Designing a nanobody against an Hpt domain

A largely helical surface that mixes oily and charged side chains poses a chemical problem: a binder must cover the oily ones without stranding a charge away from water. The target here was an Hpt domain-containing protein from Vibrio alfacsensis, and the binder was a nanobody. Structures and outcomes alike were computed, not measured in an assay.

Target sequence: MSDEGVTKMIKTWIKRLWTTNNVEDRPQANSHKKESDVMESKNDYLINHDTIDQIVKDTSIEILPLLIENYLEEATLRSDNILKALDKQDFETLEFEAHTLGSTSLAMGATGLGLLARKIETACLNGTPTKALEHRMEFQQLAEQSKLAFSKILEQAKTE

Starting nanobody: EVQLQESGGGLVQAGGSLRLSCAASGRTFIILAMGWFRQAPGKEREFVAEIRWPRGRTYYADSVKGRFTISRDNAKNTVYLQMNSLKPEDTAVYYCAAAVFNGRLSIYWGQGTQVTVSS

Folding the sequences together gives this model.
């Protein structure tokens, strides 16, 4: 089995992911510089736009809606689990969920949410996990704010 | 890193059914899609089916449409391939694949599971 054969198959699968999302409803999607329109709606503690720009450079503007949709579903699940773990004082689950949300949020540019998840994780690791409970209200509010900010970027990317 | 664990392969008579499973595990990744590919002896690996996140859209190779169904459970990170009305031509090693984002777009592969359809 050749490396060239596997590489061709991977390129075909990636191309198909992009094509089936955009082909019939996309007459102008590739010809517009939609990234500049998205960048004009900055809120730096909720969204690191340099991270979003780098993702677009590393992939394309056309894959961004797929990434944001998947991130929002993941972040919603992890945030719900974090809130439940805080309410039950289940610090083992809390550490796991906070680590996961922190890492994925920072990778997507959800800086505020990612850093707060890191604080919660750190409290769980440092032998005073009850200090994580102090972040309950702030976390719930920031998770909702972050979700709304990314949803707005997603909606703008779909209409343009 | 992401690891894919396939199961469910085996020997089955033509006309029979088989169900493959694939579980993705690891830390810190966002799944964009999972799918199945197959490779018969002496042939190149070919696409069979895929399912996409978050809404579960599916796509199939023409050769399996109507016979195979890809699905995922409500718990994340596991997909199934229900293979009905199996033919000797479906004999192959079946590979699970996942397209994920973990700071960059990456493709991961399972080690494969043998499916053999006897006439």
């Amino acid at each position: 089995m050749s490396d060239e054969g596997v590489t061709k198959m991977i390129k075909t699968w990636i191309k198909r992911l992009w094509t089936t999302n955009n082909v019939e409803d996309r007459p102008q999607a590739n010809s517009h510089k939609k990234e500049s329109d998205v960048m004009e709606s900055k809120n730096d503690y909720l969204i690191n736009h340099d991270t979003i720009d780098q993702i677009v450079k590393d992939t394309s503007i056309e894959i961004l809606p797929l990434l944001i949709e998947n991130y929002l579903e993941e972040a919603t699940l992890r945030s719900d689990n974090i809130l439940k773990a805080l309410d039950k004082q289940d610090f083992e689950t809390l550490e796991f969920e906070a680590h996961t949300l922190g890492s994925t949020s920072l990778a997507m540019g959800a800086t505020g949410l990612g850093l707060l998840a890191r604080k919660i994780e750190t409290a769980c690791l440092n032998g005073t996990p009850t200090k994580a409970l102090e972040h309950r209200m702030e976390f719930q509010q920031l998770a909702e704010q972050s979700k709304l900010a990314f949803s707005k970027i997603l909606e703008q990317a779909k209409t343009e | 890193e992401v690891q894919l664990q396939e199961s469910g392969g085996g020997l089955v008579q033509a006309g029979g059914s088989l169900r493959l499973s694939c579980a993705a595990s690891g830390r810190t990744f966002i799944i964009l899609a999972m799918g199945w590919f197959r490779q018969a002896p002496g042939k190149e690996r070919e696409f069979v089916a895929e399912i996409r996140w978050p809404r579960g859209r599916t796509y199939y190779a023409d050769s399996v449409k109507g016979r195979f169904t890809i699905s995922r459970d409500n718990a994340k990170n596991t997909v199934y391939l229900q293979m009905n009305s199996l033919k000797p031509e479906d004999t192959a090693v079946y590979y699970c694949a996942a397209a994920v984002f973990n700071g960059r777009l990456s493709i991961y592969w399972g080690q494969g599971t043998q499916v053999t359809v006897s006439s």

Numbering runs sequentially along each chain and follows no antibody scheme. Every swap was made in the binder, whose recognition loops are CDR1, CDR2 and CDR3. Each design was compared with the parent sequence, meaning the best one so far.

Design 1. A99L enlarged a CDR3 alanine that rested against target W13. With this swap engineered in, the target was predicted to find the binder a tighter partner. Leucine kept W13 and also reached target I14, probably filling hydrophobic space that a methyl group left open. This became the parent sequence.

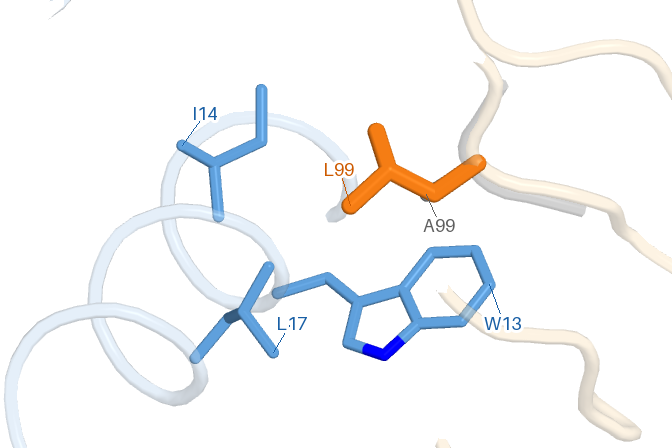
A99L beside target W13, I14 and L17, with the old side chain gray, the new one orange and target residues blue. Only one of the repeated predictions is pictured each time, with dashes for its possible hydrogen bonds; the text follows the consensus of the predictions, so the two can differ.

Design 2. L32Y replaced a CDR1 leucine lying against target L66, L67 and N70, and I107Y replaced a CDR3 isoleucine against target I10 and W13. Owing to the pair, the modelled complex weakened sharply. No reliable placement emerged. Either tyrosine may have been too bulky or polar for its aliphatic site.

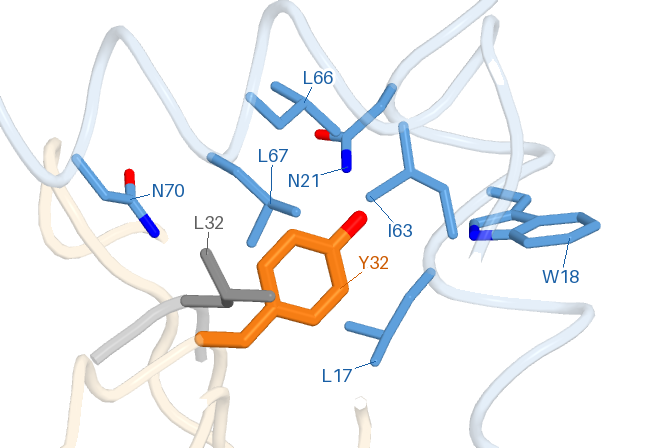
L32Y near target I63, L66, L67 and N70.

Design 3. E50I removed a CDR2 glutamate that formed a salt bridge with target R16 and both hydrogen-bonded to and packed against target W13. The variant was annotated as lowering predicted affinity. Its position on the target became uncertain. Isoleucine can supply neither polar interaction, which likely explains the loss.

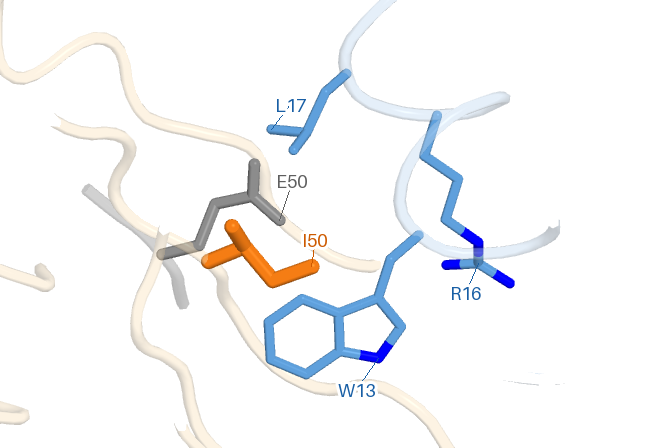
E50I with target W13, R16 and L17.

Design 4. I31L and L32V altered CDR1, where I31 grazed target N70 and L32 contacted target L66, L67 and N70. The target was predicted to find this binder an essentially unchanged partner. L31 still grazed N70 and valine kept only L66, while binder R57 gained a salt bridge to target D25, perhaps compensating. The parent sequence was retained.

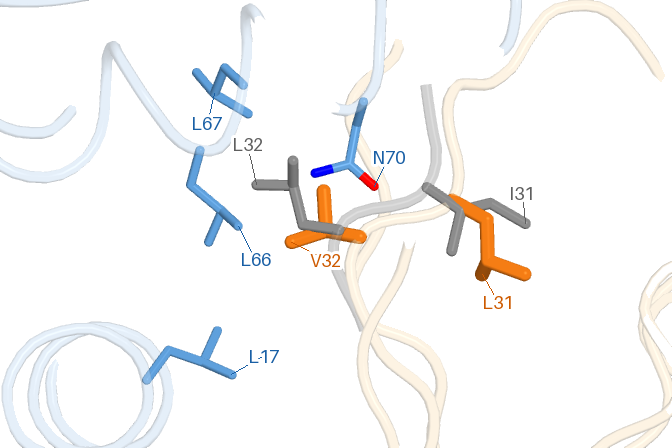
L32V and I31L near target L66, L67 and N70.

Design 5. I30K put a charge in CDR1, where isoleucine nestled among target N70, Y71, T104 and M108. Owing to this swap, the modelled complex weakened greatly. The binder could not be placed with confidence. Burying lysine in this largely uncharged niche would probably cost it hydration without providing a close counter-charge.

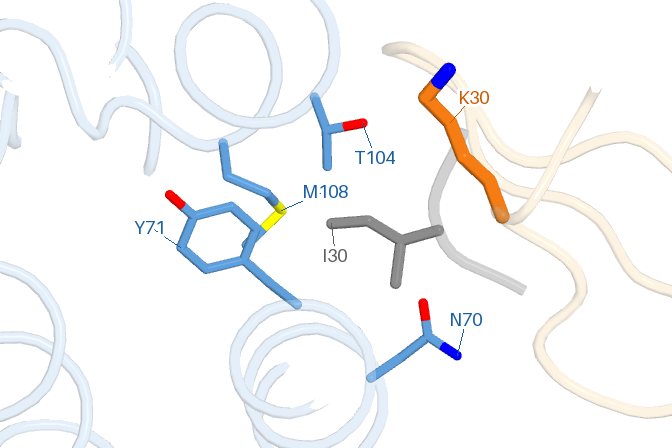
I30K among target N70, Y71, T104 and M108.

Design 6. L32K changed the leucine against target L66, L67 and N70, while F101T changed a CDR3 phenylalanine against target I55, L67 and M108. The variant was annotated as strongly lowering predicted affinity. No trustworthy pose remained. Both swaps made a hydrophobic contact polar, so either could have been responsible.

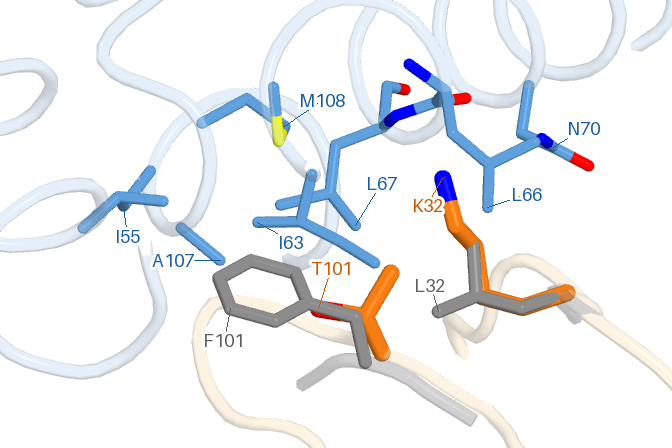
L32K and F101T, laid onto the earlier design's pose, near target I55, L66, L67 and M108.

Design 7. E50W replaced the glutamate engaging target W13 and R16, and L99Y replaced the leucine on target W13 and I14. The target was predicted to find this binder a looser partner. The pose shifted: W50 met target I14, Y99 found no stable contact, and binder framework residues F37 and R45 left target M9. Crowding and the missing salt bridge were both plausible causes.

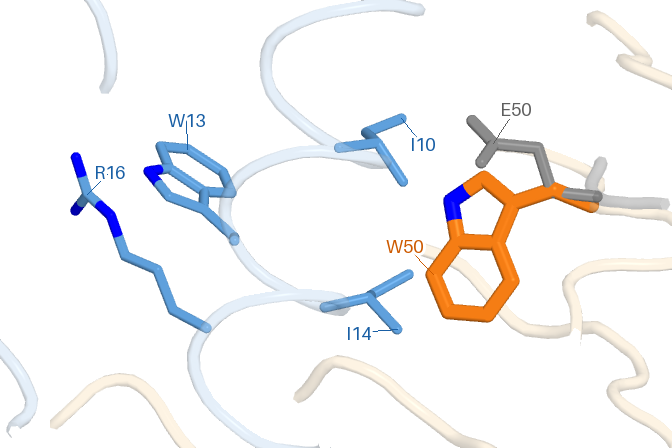
E50W near target I10, W13, I14 and R16.

Design 8. I30P replaced the isoleucine among target N70, Y71, T104 and M108, and G35L enlarged a CDR1 glycine that brushed target W13. Owing to these swaps, the modelled complex weakened. The binder moved, with proline keeping only T104, L35 meeting target I14, and F37 losing W13. Proline may have underfilled its niche, or leucine may have crowded W13.

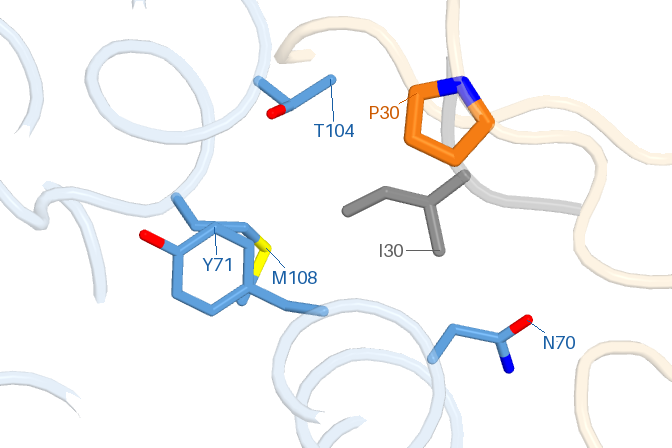
I30P with target N70, Y71, T104 and M108.

Design 9. I31V shortened the residue skimming target N70, and A97E charged a CDR3 alanine that lay against target W13. The variant was annotated as greatly lowering predicted affinity. The model settled on no dependable arrangement. A carboxylate forced against the tryptophan seemed the likelier cause, although neither swap was tested alone.

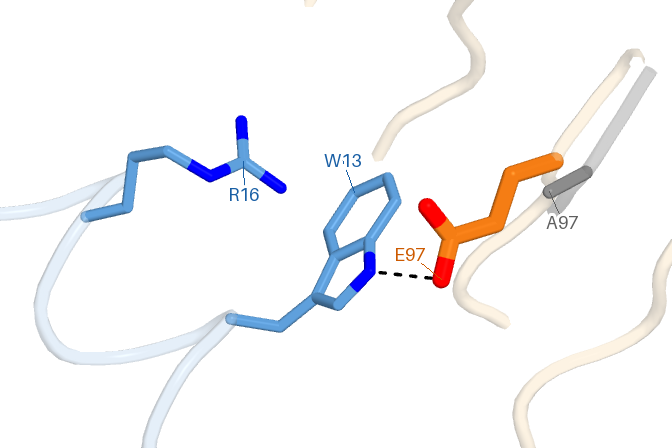
A97E beside target W13 and R16.

Design 10. R57S shortened a CDR2 arginine that hardly reached target T20, and L105I reshaped a CDR3 leucine on target T59. The target was predicted to find this binder a tighter partner. Serine made no lasting contact, while isoleucine kept T59 and added target I63. Its branching may have fitted better, though removing the arginine could also have helped. Both swaps entered the parent sequence.

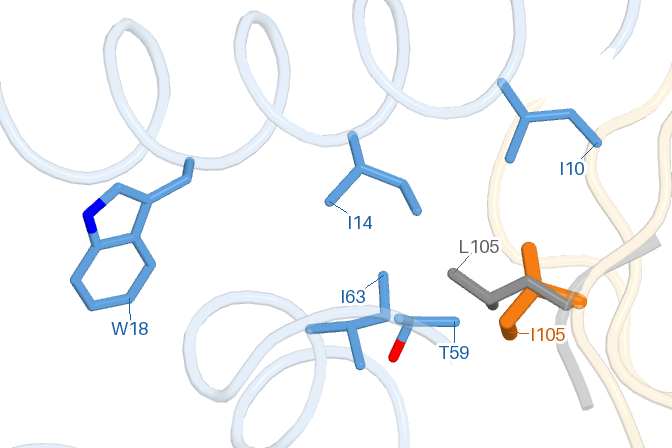
L105I near target I10, T59 and I63.

Design 11. P54V and Y59I changed CDR2, where proline lay on target E69 and E73 and tyrosine on target R16 and T20. Owing to the pair, the modelled complex strengthened. Valine added target N70, I59 added target L17, and binder E50 now packed against R16 and L17. The loop probably sat more snugly, though the credit could not be divided. Both were carried forward.

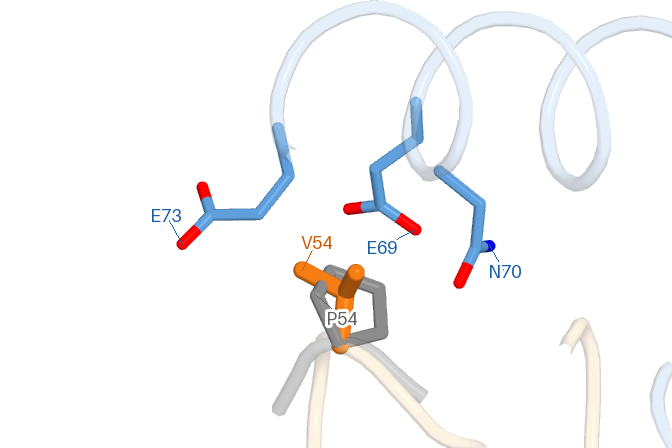
P54V with target E69, N70 and E73.

Design 12. I31F placed a ring at the CDR1 position that grazed target N70. The variant was annotated as lowering predicted affinity. Phenylalanine hardly touched N70 either, but binder E50 and I59 both lost target L17. The local contacts did not explain the result, so the effect may have been indirect.

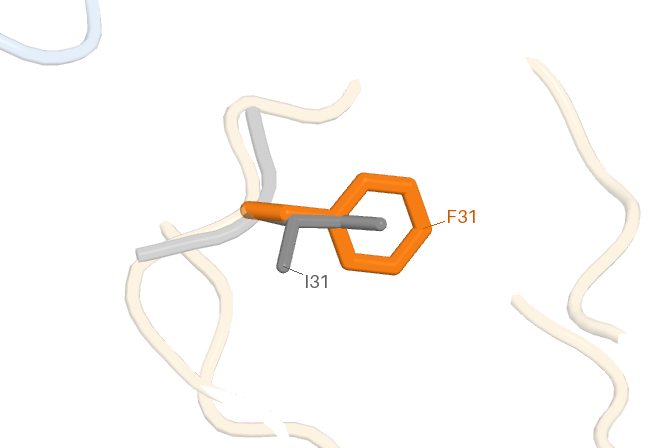
I31F, with no target residue close enough to be drawn.

Design 13. I59Y and I105L restored starting residues where I59 touched target R16, L17 and T20, and I105 touched target I10, T59 and I63. The target was predicted to find this binder a much looser partner. Tyrosine held only R16, and leucine only T59. This suggested that at least one of these isoleucines mattered through its broader packing.

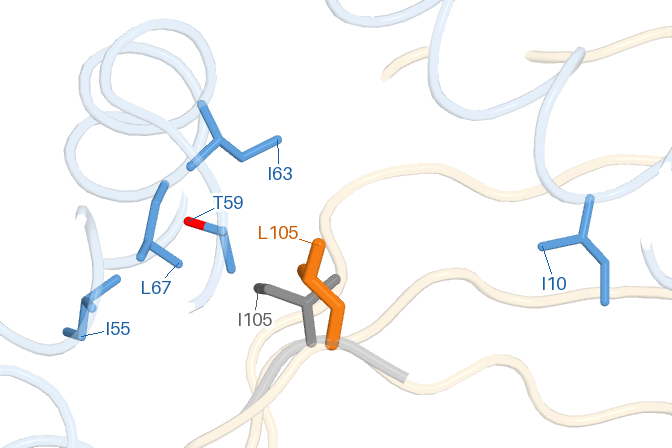
I105L near target I10, T59 and I63.

Design 14. T28G removed a CDR1 side chain resting on target S103, and I31L again varied the residue skirting target N70. With both swaps, the modelled complex stayed about as strong as before. Glycine only brushed target T100, S103 and T104, and L31 remained marginal. The threonine contact apparently contributed little. The parent sequence stood.

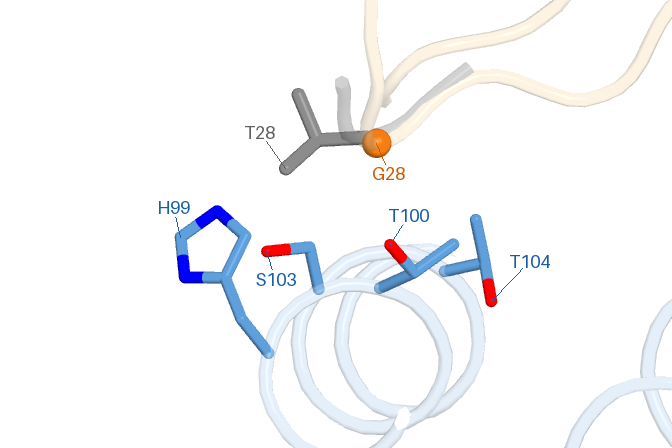
T28G near target H99, T100, S103 and T104.

Design 15. R55K changed a CDR2 arginine that formed salt bridges with target D25 and E69 near the like-charged target K158, and S106E changed a CDR3 serine grazing target I10. The variant was annotated as roughly preserving predicted affinity. Lysine still lay on E69 but paired with target E24, probably a fair exchange, while E106 stayed peripheral. Neither swap was kept.

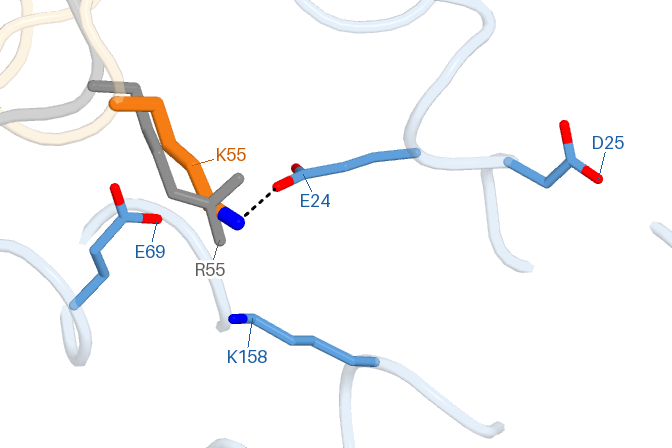
R55K among target E24, D25, E69 and K158.

Design 16. R27Q replaced a CDR1 arginine lying on target F96 and H99, and G103S replaced a CDR3 glycine just touching target A107. The target was predicted to find this binder a far looser partner. Glutamine held no steady contact, serine grazed target D58, and binder E50 and I59 lost target L17. Lost arginine packing or a constrained CDR3 backbone could have been responsible.

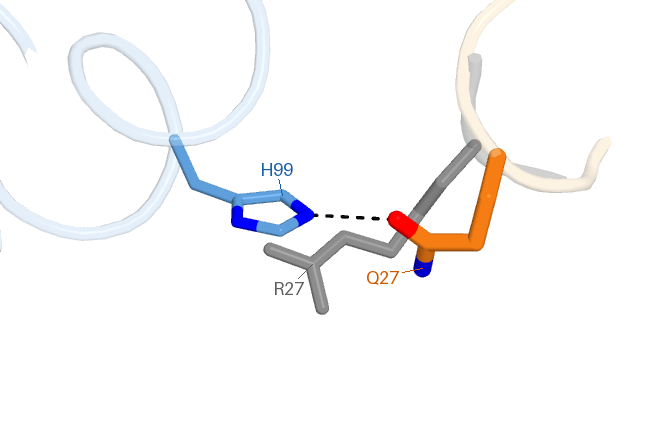
R27Q near target H99, with the old binder laid onto the new pose.

Design 17. I31Y and I59F introduced rings where the isoleucines had, respectively, skimmed target N70 and contacted target R16, L17 and T20. Owing to the pair, the modelled complex weakened. Y31 stayed marginal, F59 kept only R16, and binder R52 lost its salt bridge to target E69. Rings had accompanied losses at both positions before, so either may have fitted poorly.

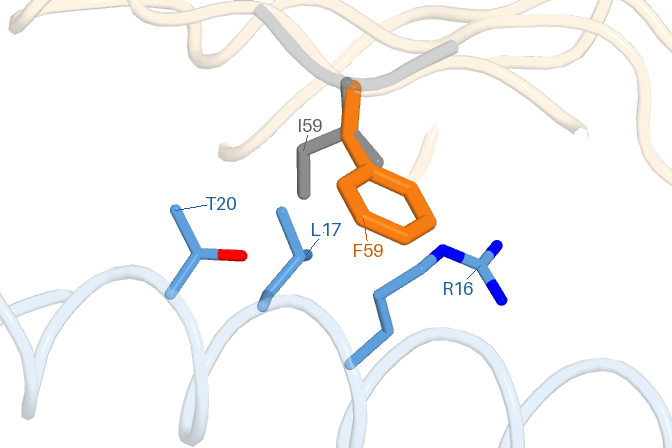
I59F with target R16, L17 and T20.

Design 18. L99P replaced the CDR3 leucine, which now packed against target I10 and W13. The variant was annotated as lowering predicted affinity. Proline kept W13 and met target L17 but lost I10, while binder A33 and E50 lost their packing on W13. Its short, rigid ring probably disturbed the fit around the tryptophan.

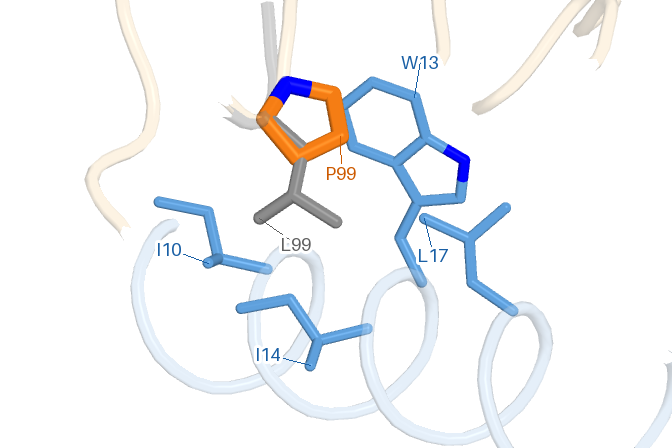
L99P near target I10, W13, I14 and L17.

The best design overall was design 11, carrying P54V, R57S, Y59I, A99L and L105I. It was predicted to bind far better than the starting nanobody, with a confidently modelled interface.

Final nanobody: EVQLQESGGGLVQAGGSLRLSCAASGRTFIILAMGWFRQAPGKEREFVAEIRWVRGSTIYADSVKGRFTISRDNAKNTVYLQMNSLKPEDTAVYYCAALVFNGRISIYWGQGTQVTVSS

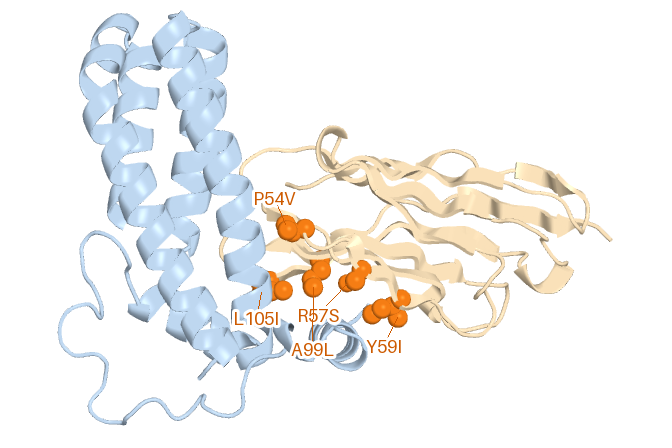
The whole final complex, with the target pale blue, the binder pale orange and side chains that differ from the start as orange spheres.

The predictions favored close aliphatic packing alongside a well-placed charge. Around target W13, they favored binder L99 over alanine or proline, and E50 to hydrogen-bond with the ring and pair with target R16. They also favored I30 against target Y71 and T104. Evidence from paired swaps supported binder I59 against target L17, I105 against target I63 and, less firmly, V54 against target N70. It also argued for keeping A97 small, L32, F101 and I107 hydrophobic, and R27 and G103 as they were.

Binder positions 28, 55 and 106 tolerated the swaps tried, and position 31 accepted leucine. The predictions disfavored losing E50, putting charges into hydrophobic contacts, proline at 99 or possibly 30, and aromatic rings in place of the binder's aliphatic side chains, even at the peripheral position 31.